# Minibinder variants against rat E3 ubiquitin-protein ligase TRIP12

Target, the HECT domain of rat TRIP12: PDHGYTHDSRAVKFLFEILSSFDNEQQRLFLQFVTGSPRLPVGGFRSLNPPLTIVRKTFESTENPDDFLPSVMTCVNYLKLPDYSSIEIMRDKLLIAAREGQQSFHLS

Starting minibinder: DPYGFTLAEIFLIEIRGALRDKNLTQAQKERNLRKFERFFSLLKNFASEKDLAIAKRELEKFIKKVAQ

A model of the two together, with the target as the first chain:
Amino acid sequence: PDHGYTHDSRAVKFLFEILSSFDNEQQRLFLQFVTGSPRLPVGGFRSLNPPLTIVRKTFESTENPDDFLPSVMTCVNYLKLPDYSSIEIMRDKLLIAAREGQQSFHLS
Amino acid sequence: DPYGFTLAEIFLIEIRGALRDKNLTQAQKERNLRKFERFFSLLKNFASEKDLAIAKRELEKFIKKVAQ
């Protein structure tokens, strides 16, 4: 459906492969990105409430999803993920967004 | 209501698919196990205790499949 992902979507398969390949630093960056926190909670981290939900980021017909970064709605714990055309593009964009999110606390 | 999925749901879809796949070579099973273990370590930060218990149970089944 146009408003979300199904369990057979290529984005699901891509995201599984990418997240399963993250080293510890990349996992940390991803966690900071999706929680919107510059630091992880003291004493460890428990599951988000509500749980992190992956939803499709939608675009106008003239826009190419490959050109856009994923974004987070921290108030509802959504990761809005474009339906990227390749795993390599998704990997690059996700890491860029996570690194830029880390820098947002020092905007110039 | 959002039309998405959680990381726990991604894990369960992928690991259950691998459990059902009778055509995996030993090398593929070992590669998959590393992926599932890495994803599970990340999942501990995002999933409820109930979902983690379910995911852990499936992971143990796959470990046995690799050992066959």
């Amino acid at each position: 459906p146009d408003h979300g992902y199904t369990h057979d979507s290529r984005a699901v398969k891509f995201l599984f492969e990418i997240l399963s390949s993250f080293d510890n630093e990349q996992q940390r960056l991803f966690l900071q990105f999706v929680t919107g926190s510059p630091r992880l909670p003291v004493g460890g981290f428990r599951s988000l409430n509500p749980p992190l939900t992956i939803v499709r980021k939608t675009f106008e017909s003239t826009e190419n999803p490959d050109d856009f970064l994923p974004s987070v709605m921290t108030c509802v714990n959504y990761l809005k993920l474009p339906d990227y055309s390749s795993i390599e593009i998704m990997r690059d964009k996700l890491l860029i967004a996570a690194r830029e999110g880390q820098q947002s606390f020092h905007l110039s | 209501d959002p039309y998405g999925f959680t990381l726990a749901e991604i894990f369960l879809i992928e690991i259950r698919g691998a459990l059902r796949d009778k055509n995996l070579t030993q090398a593929q099973k070992e590669r998959n196990l590393r992926k599932f273990e890495r994803f599970f370590s990340l999942l501990k930060n995002f999933a409820s205790e109930k979902d983690l218990a379910i995911a852990k149970r499936e992971l143990e089944k796959f470990i046995k499949k690799v050992a066959q």

All structures and outcomes here reflect a prediction model's view of the interface, not laboratory measurements.

## The second helix and the N-terminal loop

The first variant changed binder Phe46 to His, in the second helix, where the phenyl ring had rested against target Phe30, Leu31, Val34, Leu48 and Leu52. With this edit, the binder was predicted to hold the target slightly more loosely. Histidine reached only target Leu31 and Leu48, and its polar ring probably suited this hydrophobic patch less well.

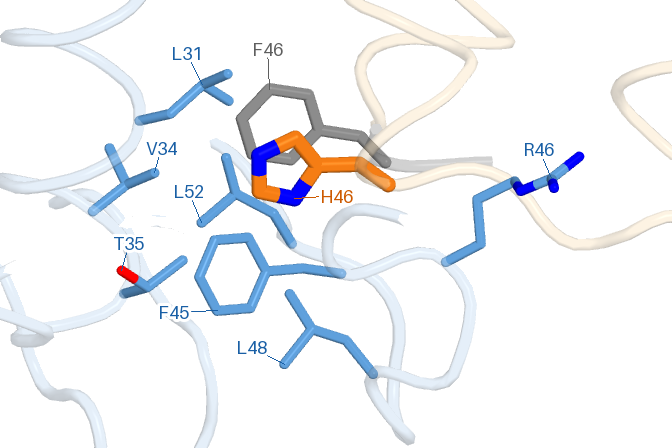
Binder Phe46 to His near target Leu31, Leu48 and Leu52, with the old side chain gray, the new one orange and target residues blue. Only one of the repeated predictions is pictured each time, with dashes for its possible hydrogen bonds; the discussion ignores those that don't recur across predictions.

The next variant combined Ile13 to Leu in the first helix with Lys35 to Thr and Asn45 to Ile in the second. Ile13 had touched target His7, Lys35 had formed a salt bridge with target Glu17, and Asn45 had met target Leu31. When these edits were applied, modelled binding weakened relative to the start. Leu13 kept its contact and Ile45 added target Gly44 and Phe45, but Thr35 lost the salt bridge, a plausible though unisolated cause.

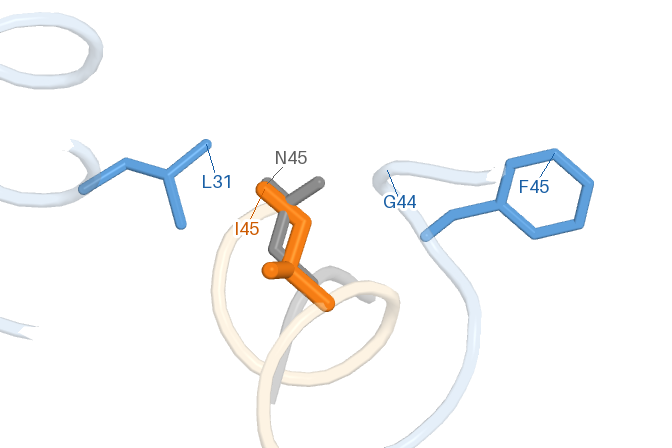
Binder Asn45 to Ile beside target Leu31, Gly44 and Phe45.

In the binder's N-terminal loop, Phe5 to Ile replaced a ring lying against target Tyr5, Val12 and Ile54. Predicted binding improved slightly, and this became the best design so far. Isoleucine gave up target Tyr5 but kept the others, including a backbone hydrogen bond with Ile54. A beta-branched residue may suit pairing with that target strand, though the contacts alone did not explain the gain.

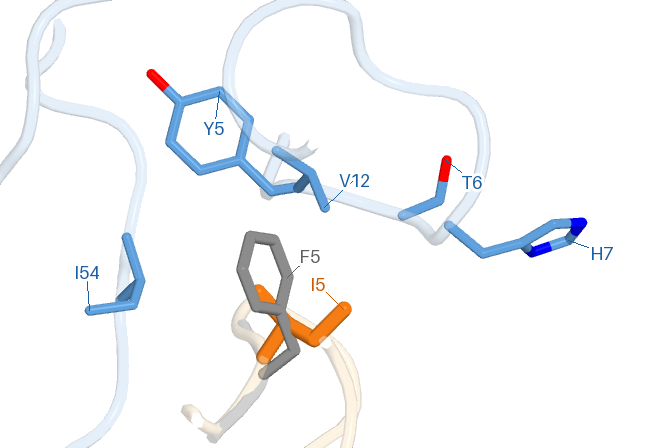
Binder Phe5 to Ile beside target Tyr5, Val12 and Ile54.

Arg38 to Thr, Leu42 to Ile and Phe46 to Val came together in the second helix. Arg38 had touched target Ser20 and Asp23 and hydrogen-bonded to Phe22 and Gln27; Leu42 had met target Leu19, Gln27 and Phe30; Phe46 had covered the hydrophobic patch. The edits were expected to raise affinity, and all were carried forward. Thr38 kept only target Ser20, and Ile42 retained the same partners. Val46 sat against target Leu48 and Leu52 and gained a backbone hydrogen bond with the latter. Its smaller side chain may have let the backbones approach, but no edit was tested separately.

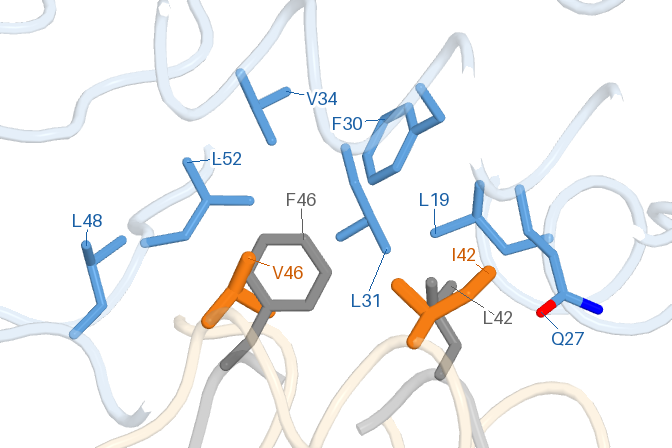
Binder Phe46 to Val and Leu42 to Ile among target Leu19, Phe30, Leu48 and Leu52.

Lys35 to Tyr, Val46 to Tyr and Ala47 to Phe altered the salt-bridge partner of target Glu17 and the residues whose backbones bonded to target Leu52 and Leu48. Once they were in place, the binder was predicted to bind far more loosely. The bridge and both bonds disappeared, and Phe47, in the loop after the second helix, found no stable partner. Bulky rings may have held the backbones apart, compounding the lost charge.

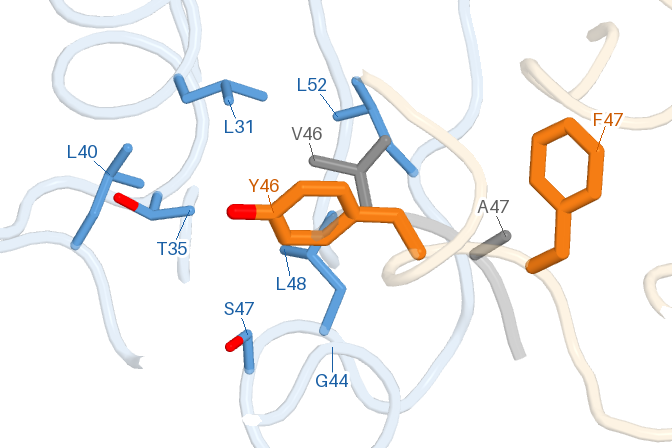
Binder Val46 to Tyr and Ala47 to Phe near target Leu31, Ser47, Leu48 and Leu52.

## The flanks and the central helical face

Tyr3 to Val and Ile5 to Met were joined by Glu49 to Gln in the third helix. Tyr3 had touched target His3, Ile5 had lain against target His7 and Val12, and Glu49 had grazed target Ser47. With these applied, computed binding persisted about unchanged. Val3 made a backbone hydrogen bond with target Tyr5, Met5 added target Tyr5 and Thr6, and Gln49 hydrogen-bonded to target Ser47. These extra loop contacts apparently offered little net benefit.

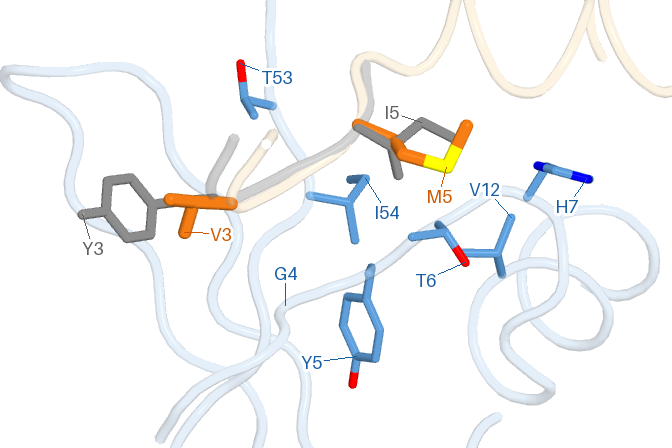
Binder Ile5 to Met and Tyr3 to Val near target Tyr5, His7, Val12 and Ile54.

Thr38 to Arg, Asn45 to Tyr and Glu49 to Pro replaced residues beside target Ser20, Leu31 and Ser47, respectively. Predicted binding held steady against the best design so far. Arg38 still met target Ser20, Tyr45 hydrogen-bonded to the backbone of target Pro41, and Pro49 leaned on target Phe45 and Ser47. Arginine's return without evident cost suggested that its removal had not driven the earlier gain.

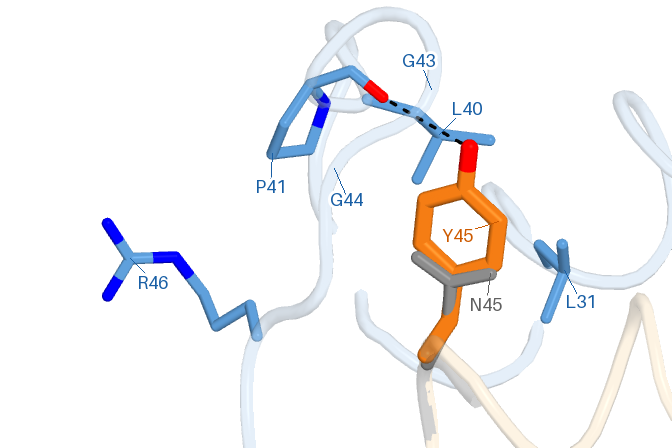
Binder Asn45 to Tyr near target Leu31, Leu40 and Pro41.

Another variant carried Glu14 to Ile, Phe39 to Ile and Ala47 to Gln. Glu14, in the first helix, had touched target Phe16; Phe39, in the second, had covered target Phe16 and Leu19; Ala47 had bonded to the backbone of target Leu48. The combination was expected to lower affinity greatly. The binder could no longer be placed reliably, so no contacts explained the result. Disturbed packing around target Phe16 was one possibility.

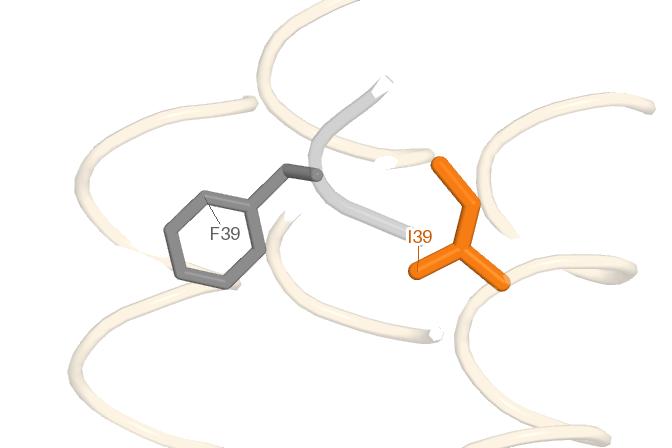
Binder Phe39 to Ile, with the old binder overlaid on the new pose and no target residue near enough to draw.

Ile5 to Trp, Thr6 to Leu and Lys35 to Asn followed. Ile5 had paired with the backbone of target Ile54, Thr6 had touched target Pro51, and Lys35 had engaged target Glu17 and Ser20. With these substitutions, the binder was modelled as binding far more loosely. Its position was again too uncertain to read contacts from. Crowding by tryptophan or removal of the lysine's charge could have contributed.

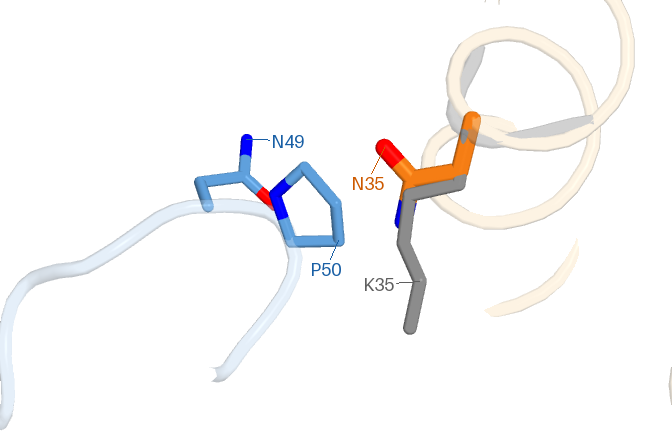
Binder Lys35 to Asn near target Asn49 and Pro50, with the old binder overlaid on the new pose.

Gln28 to Glu, Asn45 to Tyr and Glu49 to Lys were tried together. Gln28, in the second helix, had no lasting target contact, while Asn45 had met target Leu31 and Glu49 had brushed target Ser47. When the edits were made, predicted binding stayed much the same. Tyr45 added target Pro41 and Gly44. Glu28 and Lys49 made little or no contact, probably explaining why the charge changes were tolerated.

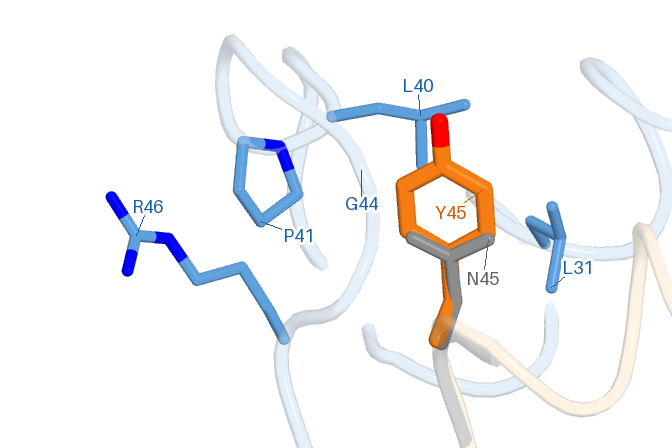
Binder Asn45 to Tyr beside target Leu31, Pro41 and Gly44.

Tyr3 to Asn, Ile13 to Lys and Thr38 to Gln changed the partners of target His3, His7 and Ser20, respectively. Computed binding remained level with the best design so far. Asn3 shifted to target Pro1, Lys13 stayed on target His7, and Gln38 added hydrogen bonds to target Gln27 and the Phe22 backbone. These positions seemed exposed enough to accept varied polar side chains.

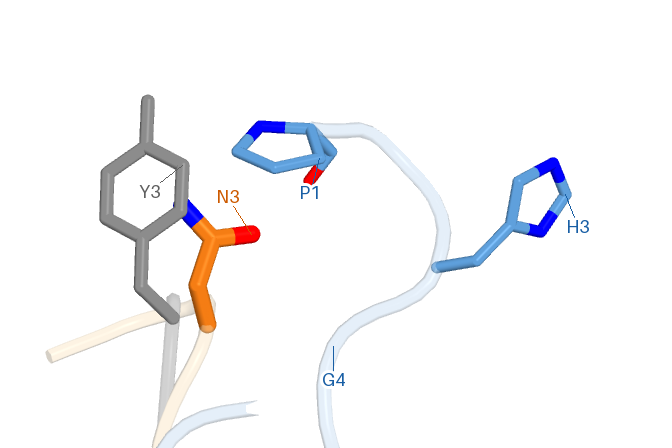
Binder Tyr3 to Asn near target Pro1, His3 and Gly4.

## The rim around target Leu31 and Pro41

Binder Asn45 to Tyr was then made alone, at the contact with target Leu31. It was expected to leave affinity intact. The ring extended to target Leu40, Pro41 and Gly44, but covering more of this loop apparently added little.

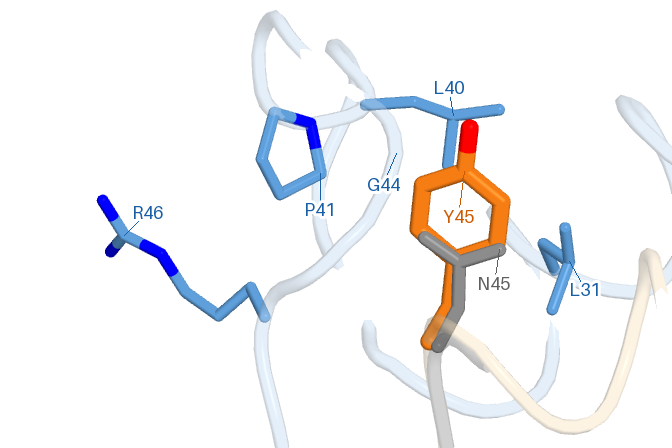
Binder Asn45 to Tyr among target Leu31, Leu40, Pro41 and Gly44.

Binder Asn45 to Val put a small nonpolar residue at the same contact with target Leu31. With valine in place, the binder was predicted to bind as before. Val45 touched only that leucine, suggesting that the asparagine's amide was dispensable.

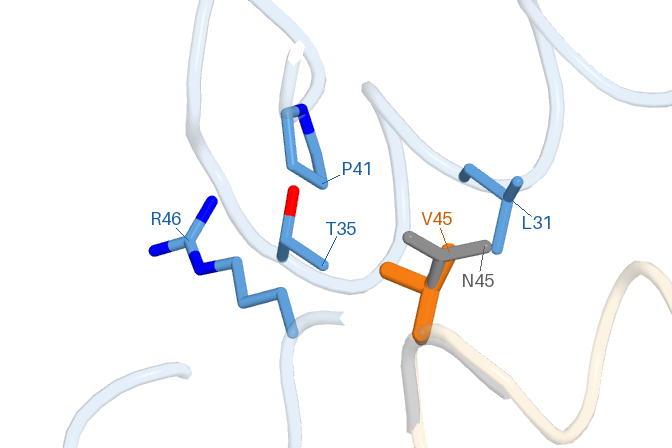
Binder Asn45 to Val near target Leu31, Thr35 and Pro41.

Asp1 to Ser and Lys44 to Leu next accompanied Asn45 to Tyr. The N-terminal Asp1 had skimmed target Thr53 and Tyr78, Lys44 had rested on target Phe45, and Asn45 on target Leu31. When all were applied, modelled binding strengthened slightly, making this the best design so far. Ser1 had no stable partner, Leu44 lightly brushed target Phe45, Arg46 and Ser47, and Tyr45 covered target Leu31, Leu40 and Pro41. Tyrosine alone had been neutral, and the contacts did not explain the small gain.

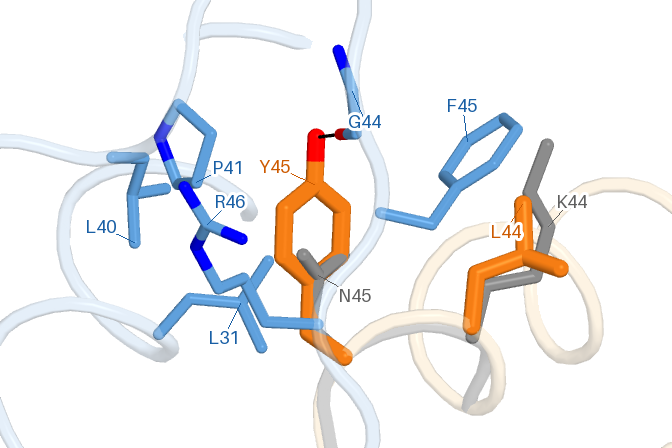
Binder Asn45 to Tyr and Lys44 to Leu near target Leu31, Leu40, Pro41 and Phe45.

## Along both helices and the adjoining loop

Binder Ile13 to His changed the first-helix residue lying against target His7. Predicted binding held steady, and the edit was not kept. Histidine maintained the contact, as leucine and lysine had, so this site probably demanded no particular chemistry.

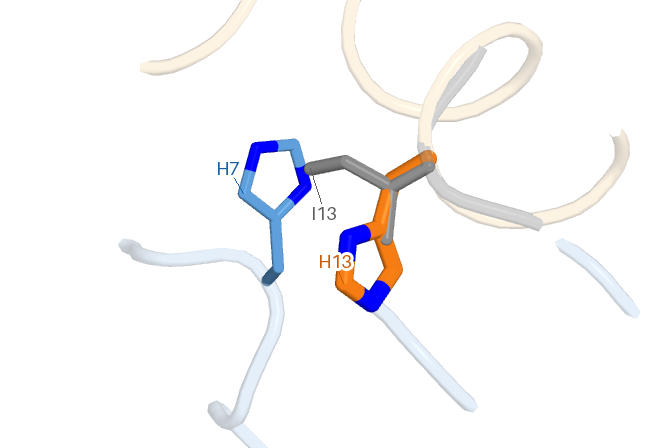
Binder Ile13 to His beside target His7.

Binder Leu44 to Lys restored the original residue where leucine had grazed target Phe45, Arg46 and Ser47. The reversal was expected to leave affinity about the same, and leucine stayed. Lysine settled back on target Phe45, suggesting that leucine alone did not account for the earlier gain.

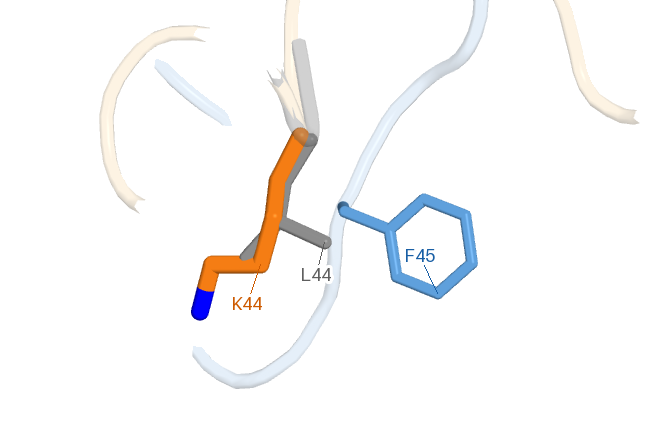
Binder Leu44 to Lys beside target Phe45.

Binder Thr38 to Val removed the hydroxyl from a residue that had touched target Ser20 and bonded through its backbone to target Gln27. After this swap, the binder was predicted to bind as before, and threonine stayed. Valine kept the Ser20 contact without the hydrogen bond, so neither that bond nor the hydroxyl appeared essential.

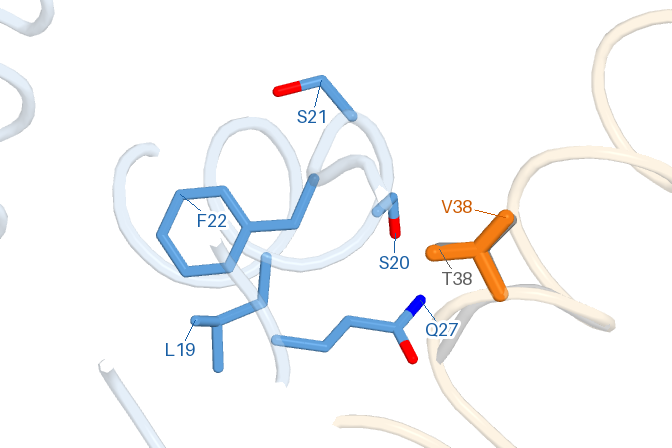
Binder Thr38 to Val near target Ser20, Phe22 and Gln27.

Ile5 to Tyr, Phe39 to Ile and Tyr45 to Asp were combined. Ile5 had touched target His7 and Val12, Phe39 target Phe16 and Leu19, and Tyr45 target Leu31, Leu40 and Pro41. When the edits were applied, computed binding weakened. Binder Tyr5 lost target Val12, Asp45 kept only target Leu31, and binder Leu7 slipped off target Phe30 and Leu52. Ile39 retained its partners and added target Ser20, though it may have filled the space less well. The cost could not be assigned to one edit.

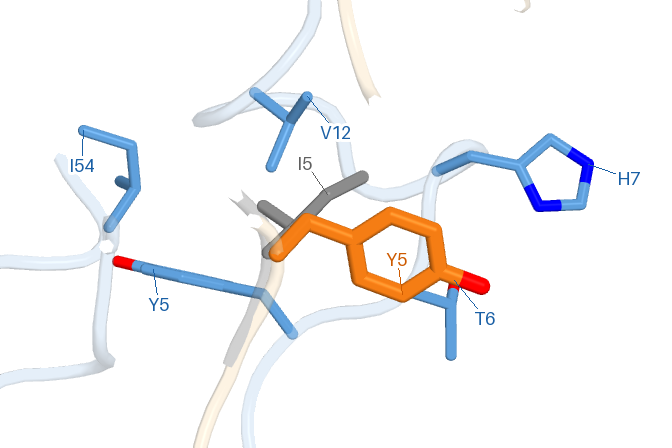
Binder Ile5 to Tyr near target Thr6, His7, Val12 and Ile54.

## The whole interface

The best design overall was predicted to bind far better than the start. It carried Asp1 to Ser, Phe5 to Ile, Arg38 to Thr, Leu42 to Ile, Lys44 to Leu, Asn45 to Tyr and Phe46 to Val.

Final sequence: SPYGITLAEIFLIEIRGALRDKNLTQAQKERNLRKFETFFSILLYVASEKDLAIAKRELEKFIKKVAQ

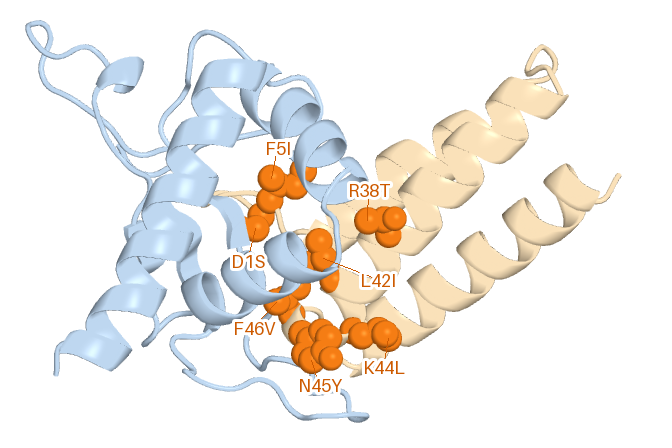
The final complex, with the target pale blue, the binder pale orange and side chains that differ from the start as orange spheres.

The predictions favored a hydrophobic center, with binder Leu7, Ile10, Phe36, Phe39 and Ile42 covering target Val12, Phe16, Leu19 and Phe30, although the first three were never varied. Compact nonpolar residues flanked it and made backbone hydrogen bonds: Ile5 with target Ile54, Val46 with target Leu52, and Ala47 with target Leu48. The predictions also favored keeping binder Lys35 opposite target Glu17.

Predicted binding fell in every variant that replaced binder Lys35, Phe39 or Ala47, put His or Tyr at position 46, or put Trp or Tyr at position 5. Those changes looked best avoided, though only His46 was tested alone; edits to binder Thr6 and Glu14 likewise appeared only in damaging combinations. Binder positions 3, 13, 38, 44, 45 and 49 accepted varied side chains, and extra contacts there seldom improved predicted binding.